# Shaping an antibody Fv against a clostridial acyl carrier protein

The starting design is an antibody Fv whose heavy and light chain loops rest against a helical, acidic face of an acyl carrier protein from Clostridia. All structures and changes in binding here are computed, not measured.

Target sequence: MELEKIREILVEQLGVSEDEIDLNSSLTDDLGADSLDLVELVMAMEQEFDIEIHDEDAENIQTVGDAVNYVKEKAL

Starting design: VH: EVQLVESGGSVVQPGRALRLSCAASGITSRVLDSYWVRQAPGKGLEWLGVILDIISSAYYADSVKGRFTISRDNSKNTLYLQMNSLRIEDTAVYYCAKRLRDEEDPHNYTTVWGQGTTVTVSS VL: QSVLTQPRSVSGSPGQSVTISCTGTSSDVRLLRRVSWYQQHPGKAPKFMIYDVSKRPSGVPDRFSGSKSGNTASLIISGLQAEDEADYYCSSFAGGFALVFGGGTQLTVL

Binder residues carry the prefix H: or L: and are numbered sequentially along each chain. Residues without a prefix belong to the target.

The heavy chain covers a largely hydrophobic strip: H:L32, H:L52, H:I54 and H:I55 lie over S35, V39, V42, M43 and A58, while H:R99 and H:Y109 meet L36 and H:R101 meets M43. H:R30 forms a salt bridge with E46. In the light chain, L:R33 and L:R34 pair with D34 and D37, and L:F93 and L:F97 sit beside D34. Each trial mutates the reference, meaning the best design so far, and is compared with it.

## Trial 1

Do L to W at position H:52 and R to K at L:34 make this a weaker binder?

Yes, it is predicted to be weaker. In the reference, H:L52 in CDR-H2 rests on S35 and V39, and L:R34 in CDR-L1 bridges D34 and D37 while touching L36. Tryptophan adds bulk, and lysine keeps the charge but offers fewer hydrogen bonds. Either could matter, but the variant cannot be placed reliably on the target.

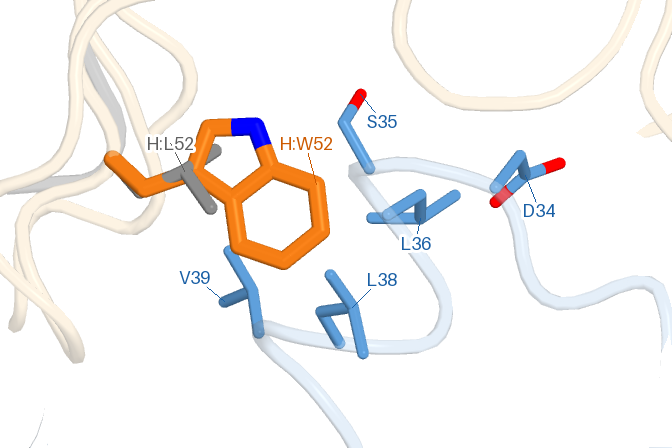
L to W at H:52, overlaid on the reference pose near S35 and V39, with the old side chain gray, the new one orange and target residues blue. Each close-up shows one of several predicted models, with close polar atoms joined by dashes; the discussion ignores those that don't recur across predictions.

## Trial 2

Does the variant with L to F at H:52, D to E at H:53 and Y to R at H:109 bind less well than the reference?

Yes, much less well by prediction, and its placement is uncertain. H:D53 only grazes D55, so the likelier causes are a rigid ring against S35 and V39, or a charge replacing the CDR-H3 tyrosine that covers hydrophobic L36.

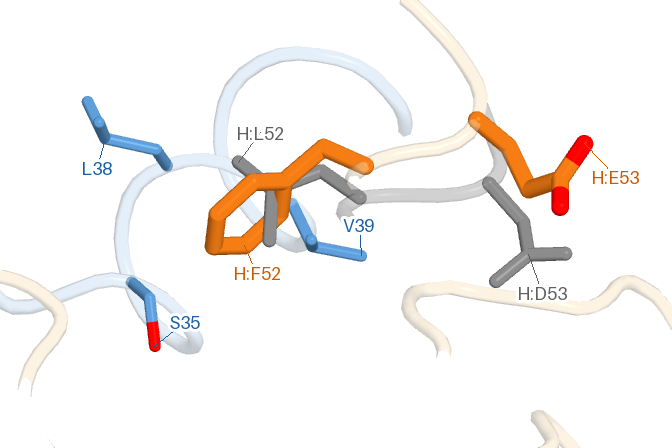
L to F at H:52 and D to E at H:53, overlaid on the reference pose near S35, L38 and V39.

## Trial 3

With L to F at H:52, R to V at H:101 and R to L at L:34, does the binder still hold on as well?

No, its predicted hold is far weaker, with no dependable binding geometry. Leucine cannot form the salt bridges from L:34 to D34 and D37, valine shortens the reach toward M43, and H:52 is again enlarged. Their separate costs are unknown.

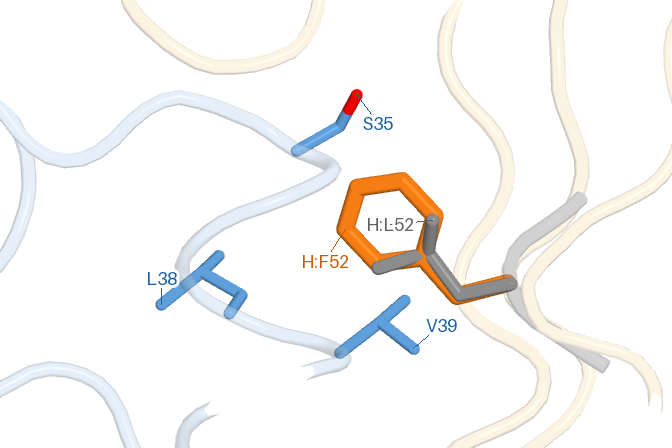
L to F at H:52, overlaid on the reference pose beside S35, L38 and V39.

## Trial 4

Do L to S at H:52, D to Q at H:53 and R to Y at L:34 weaken binding?

Yes, the model expects a weaker binder and finds no clear arrangement. Serine gives up the hydrophobic surface facing V39, and tyrosine removes the positive charge facing D34 and D37. Glutamine alters only a faint contact with D55, making it the least likely cause.

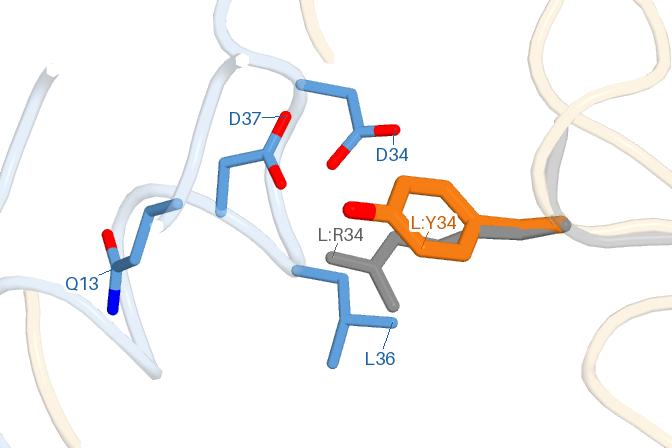
R to Y at L:34, overlaid on the reference pose near D34, L36 and D37.

## Trial 5

Does the variant with I to H at H:55, Y to I at H:109 and F to W at L:97 bind less well?

Yes, less well in the prediction, and its position is unresolved. Histidine brings polarity to the spot facing V42 and A58, and isoleucine removes the ring over L36. Tryptophan may crowd the space that L:F97 of CDR-L3 fills among T28, D34, S35 and L38.

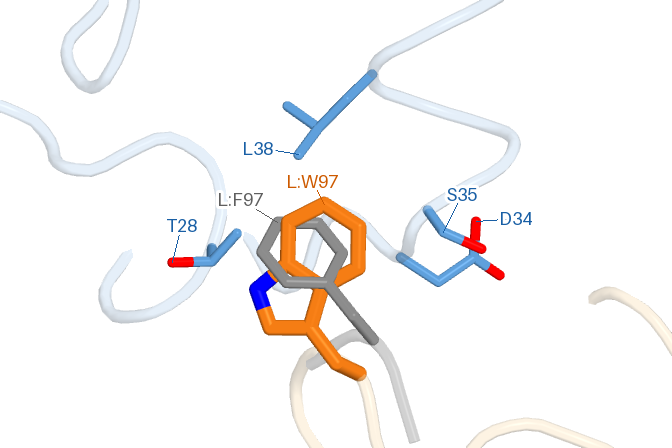
F to W at L:97, with T28, D34, S35 and L38.

## Trial 6

After S to D at H:56, S to Q at H:57 and R to I at H:101, does the binder hold on as well?

Yes, about as well by computation, so the reference stays. The serines only brush D55 and E59, and their replacements make no lasting contact. H:I101 leaves M43 and skims L36 and V39.

The binder shifts: H:L32 gains S35 and L36, and H:H107 hydrogen-bonds to E40. However, H:R30 loses E46, and H:R99 and L:F93 leave L36. The gains and losses appear to cancel.

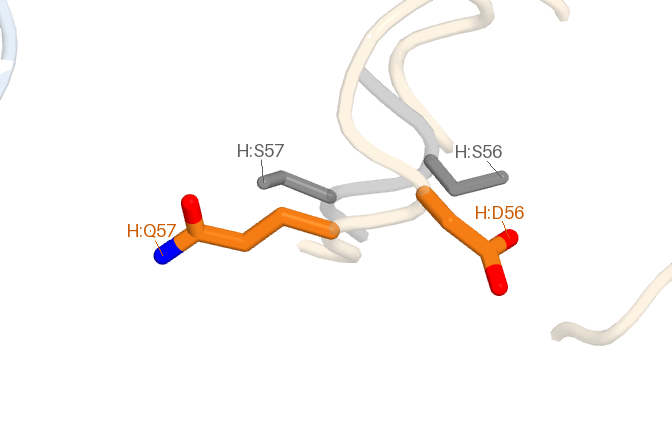
S to D at H:56 and S to Q at H:57, with the old binder overlaid on the new pose and no target residue near enough to draw.

## Trial 7

Do Y to R at H:109 and F to Y at L:97 make a weaker binder?

Yes, a far weaker one is predicted, with no trustworthy placement. Arginine at H:109 now appears in both this large loss and that of trial 2, suggesting that charge suits this spot by L36 poorly. It is never tested alone, though, and the added hydroxyl at L:97 may also fit badly near D34 and L38.

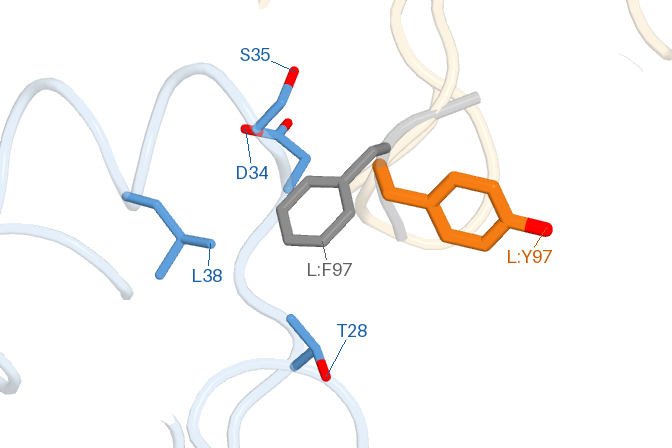
F to Y at L:97, overlaid on the reference pose among T28, D34, S35 and L38.

## Trial 8

Does the variant with L to V at H:52 and F to P at L:97 bind less well than the reference?

No, it is predicted to bind better and becomes the reference. Both smaller residues touch less: H:V52 keeps S35 but releases V39, and L:P97 keeps only T28.

The binder moves, bringing H:D33 against S35 and H:I54 against L38. H:R30 trades E46 for D55, while H:R99 leaves L36 and H:R101 leaves M43. Trimming these side chains plausibly lets the loops seat better, although neither mutation can be credited alone.

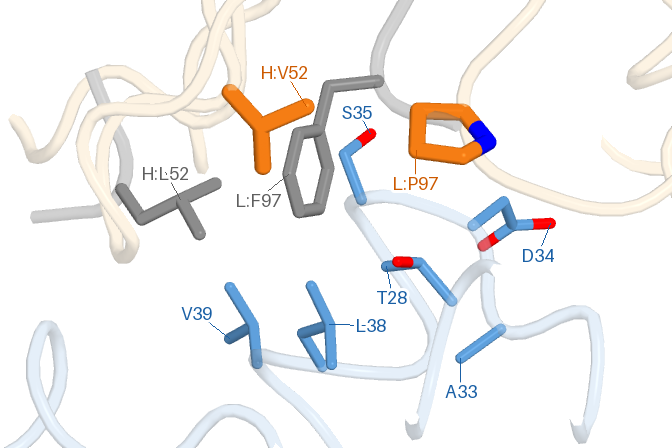
F to P at L:97 and L to V at H:52, with T28, S35, L38 and V39.

## Trial 9

With R to K at L:33, R to Y at L:34 and D to F at L:52, does the binder hold on as well?

No, the modelled hold is far weaker and no reliable complex emerges. L:D52 has no regular target partner, but both arginines bridge D34 and D37, and L:R34 now reaches E40 too. Disrupting this charged network is the likeliest cause.

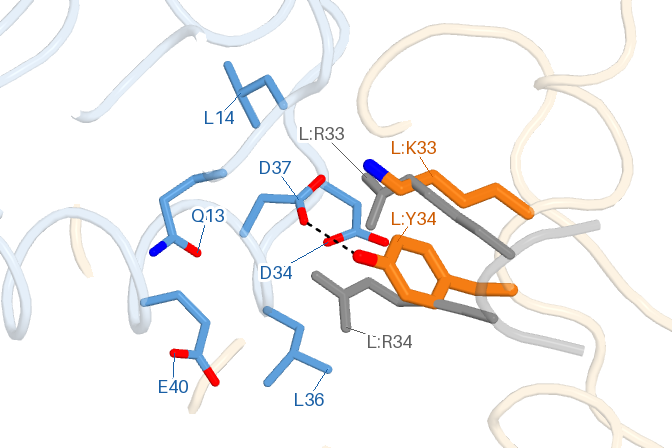
R to Y at L:34 and R to K at L:33, near D34, D37 and E40.

## Trial 10

Do I to Y at H:54, P to W at H:106 and F to A at L:93 weaken binding?

No, predicted binding is roughly equivalent, and the reference stays. H:Y54 keeps V39 and V42 and adds M43, but loses L38, A58 and a backbone hydrogen bond with E59. H:W106 adds E40 to the proline's M43 contact, and L:A93 still touches D34.

Elsewhere, H:R72 replaces H:R30 at D55, H:S56 switches from E59 to D55, H:I55 gains A58 and H:L32 loses V39. The larger rings seem to redistribute contacts without net benefit.

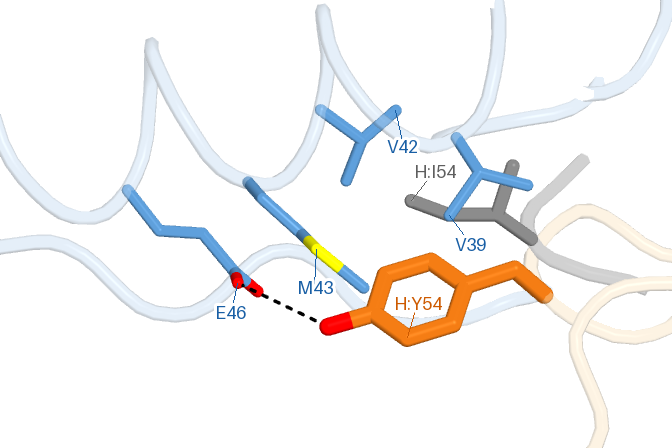
I to Y at H:54 near V39, V42, M43 and E46, with the old binder overlaid on the new pose.

## Trial 11

Does the variant with D to Y at H:33, I to L at H:54 and Y to F at H:59 bind less well?

Yes, far less well according to the model, which cannot settle its position. A bulky ring replaces the CDR-H1 aspartate that hydrogen-bonds to S35, and phenylalanine lacks the hydroxyl with which H:Y59 can bond to T28. Leucine reshapes the side chain facing L38, V39, V42 and A58 but stays hydrophobic, so the polar losses are more suspect.

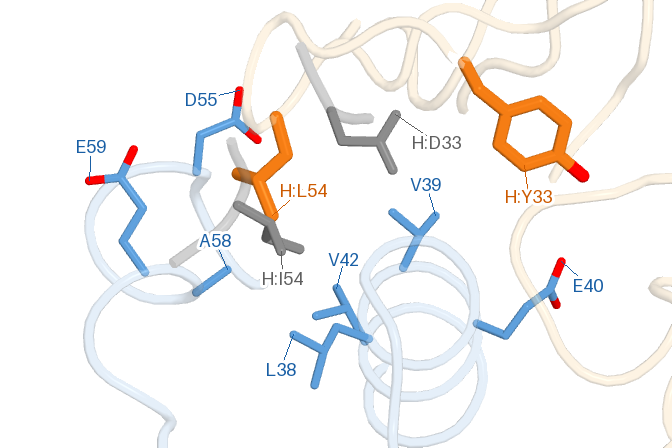
I to L at H:54 and D to Y at H:33, with L38, V39, V42 and A58.

## Trial 12

After R to Y at H:30 and D to S at H:33, does the binder hold on as well?

No, it is expected to hold on less well. H:Y30 lies against D55 but cannot form the salt bridge, and H:S33 loses the hydrogen bond to S35. L:F93 gains L36, yet H:I54 slips from L38 and A58, and H:S56 loses its bond to E59. The original polar pairings may help keep CDR-H2 seated.

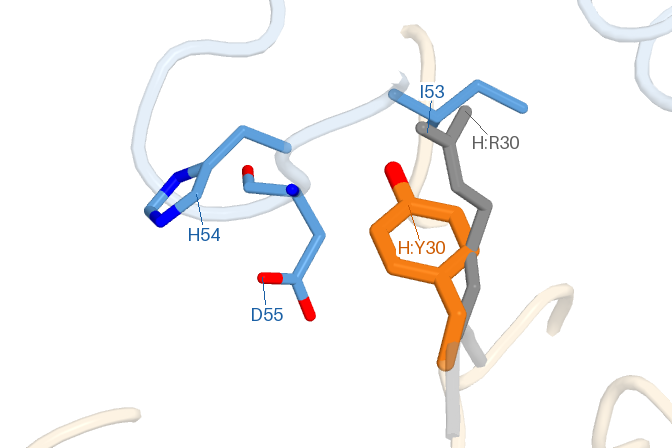
R to Y at H:30 near the target's I53, H54 and D55, with the old binder overlaid on the new pose.

## Trial 13

Do L to I at H:32, D to E at H:53 and G to K at L:95 make a weaker binder?

No, it is predicted to be stronger and becomes the reference. Where leucine touches only V39, the branched H:I32 covers S35, L36 and V39. H:R99 regains L36, L:F93 gains S35, and H:I55 makes a backbone hydrogen bond to Q62, while L:G96 loses its bond to G32.

Neither H:E53 nor L:K95 engages the target consistently, though the former glycine grazes G32. Better packing around S35 and L36 is a plausible explanation, but no mutation is isolated.

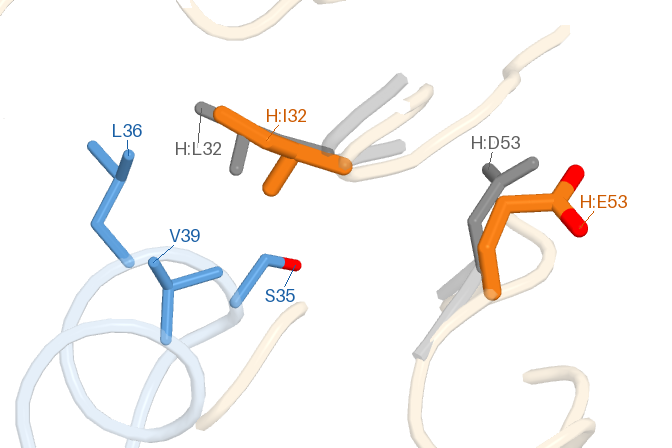
L to I at H:32 and D to E at H:53, with S35, L36 and V39.

## Trial 14

Does the variant with I to L at H:54, A to T at H:58 and A to R at L:98 bind less well?

No, it is computed to bind better and is carried forward. H:L54 keeps L38 and A58 but gives up V39, V42 and the backbone bond with E59. Positions H:58 and L:98 make no persistent contact before or after, while L:R30 gains a hydrogen bond to the backbone of L14.

These contacts do not fully explain the gain; added positive charge may suit the acidic target. Leucine is evidently tolerated at H:54 here, pointing to the other mutations for the loss in trial 11.

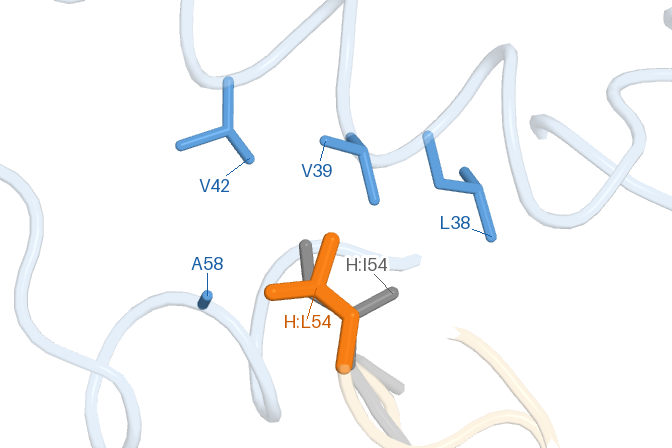
I to L at H:54, with L38, V39, V42 and A58.

## Trial 15

With S to N at H:56 and E to D at H:104, does the binder hold on as well?

Yes, about as well in the prediction, and the reference stays. H:N56 touches E59 without the serine's hydrogen bond, while H:L54 picks up V39, perhaps compensating. Neither acid at H:104 engages the target steadily.

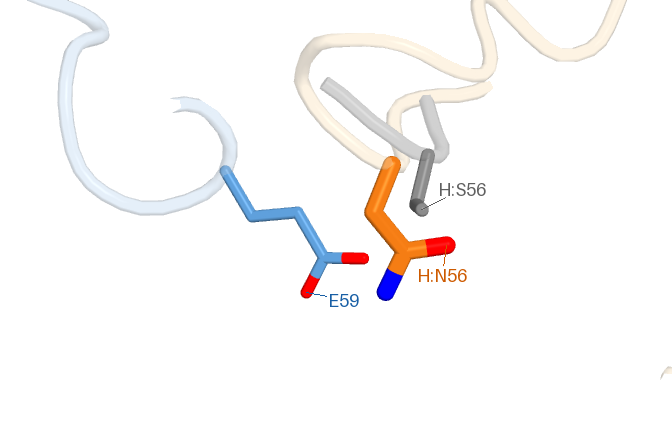
S to N at H:56, beside E59.

## The final design

The best design comes from trial 14 and carries the mutations of trials 8, 13 and 14. It is predicted to bind far better than the start, with a confidently modelled interface.

Final design: VH: EVQLVESGGSVVQPGRALRLSCAASGITSRVIDSYWVRQAPGKGLEWLGVIVELISSTYYADSVKGRFTISRDNSKNTLYLQMNSLRIEDTAVYYCAKRLRDEEDPHNYTTVWGQGTTVTVSS VL: QSVLTQPRSVSGSPGQSVTISCTGTSSDVRLLRRVSWYQQHPGKAPKFMIYDVSKRPSGVPDRFSGSKSGNTASLIISGLQAEDEADYYCSSFAKGPRLVFGGGTQLTVL

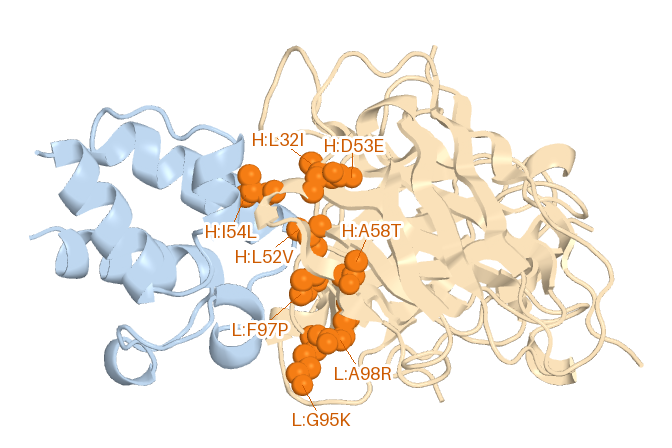
The final complex, with the target pale blue, the binder pale orange and side chains that differ from the start as orange spheres.

## What this target wants

The predictions favor arginines facing the acidic residues: L:R33 and L:R34 at D34 and D37, with L:R34 also reaching E40, and H:R30 at D55. They also favor keeping the hydrogen bonds from H:D33 to S35 and H:Y59 to T28.

The strip of L36, L38, V39 and A58 suits aliphatic side chains at H:32, H:54 and H:55, with H:Y109 over L36. Compact residues, H:V52 and L:P97, are favored beside S35 and T28. Positions H:56, H:101 and L:93 appear more forgiving.

The predictions argue against larger rings at H:52 or L:97, arginine at H:109, and replacing L:R34 or H:D33. Since every trial combines mutations, these preferences are inferences from shared outcomes.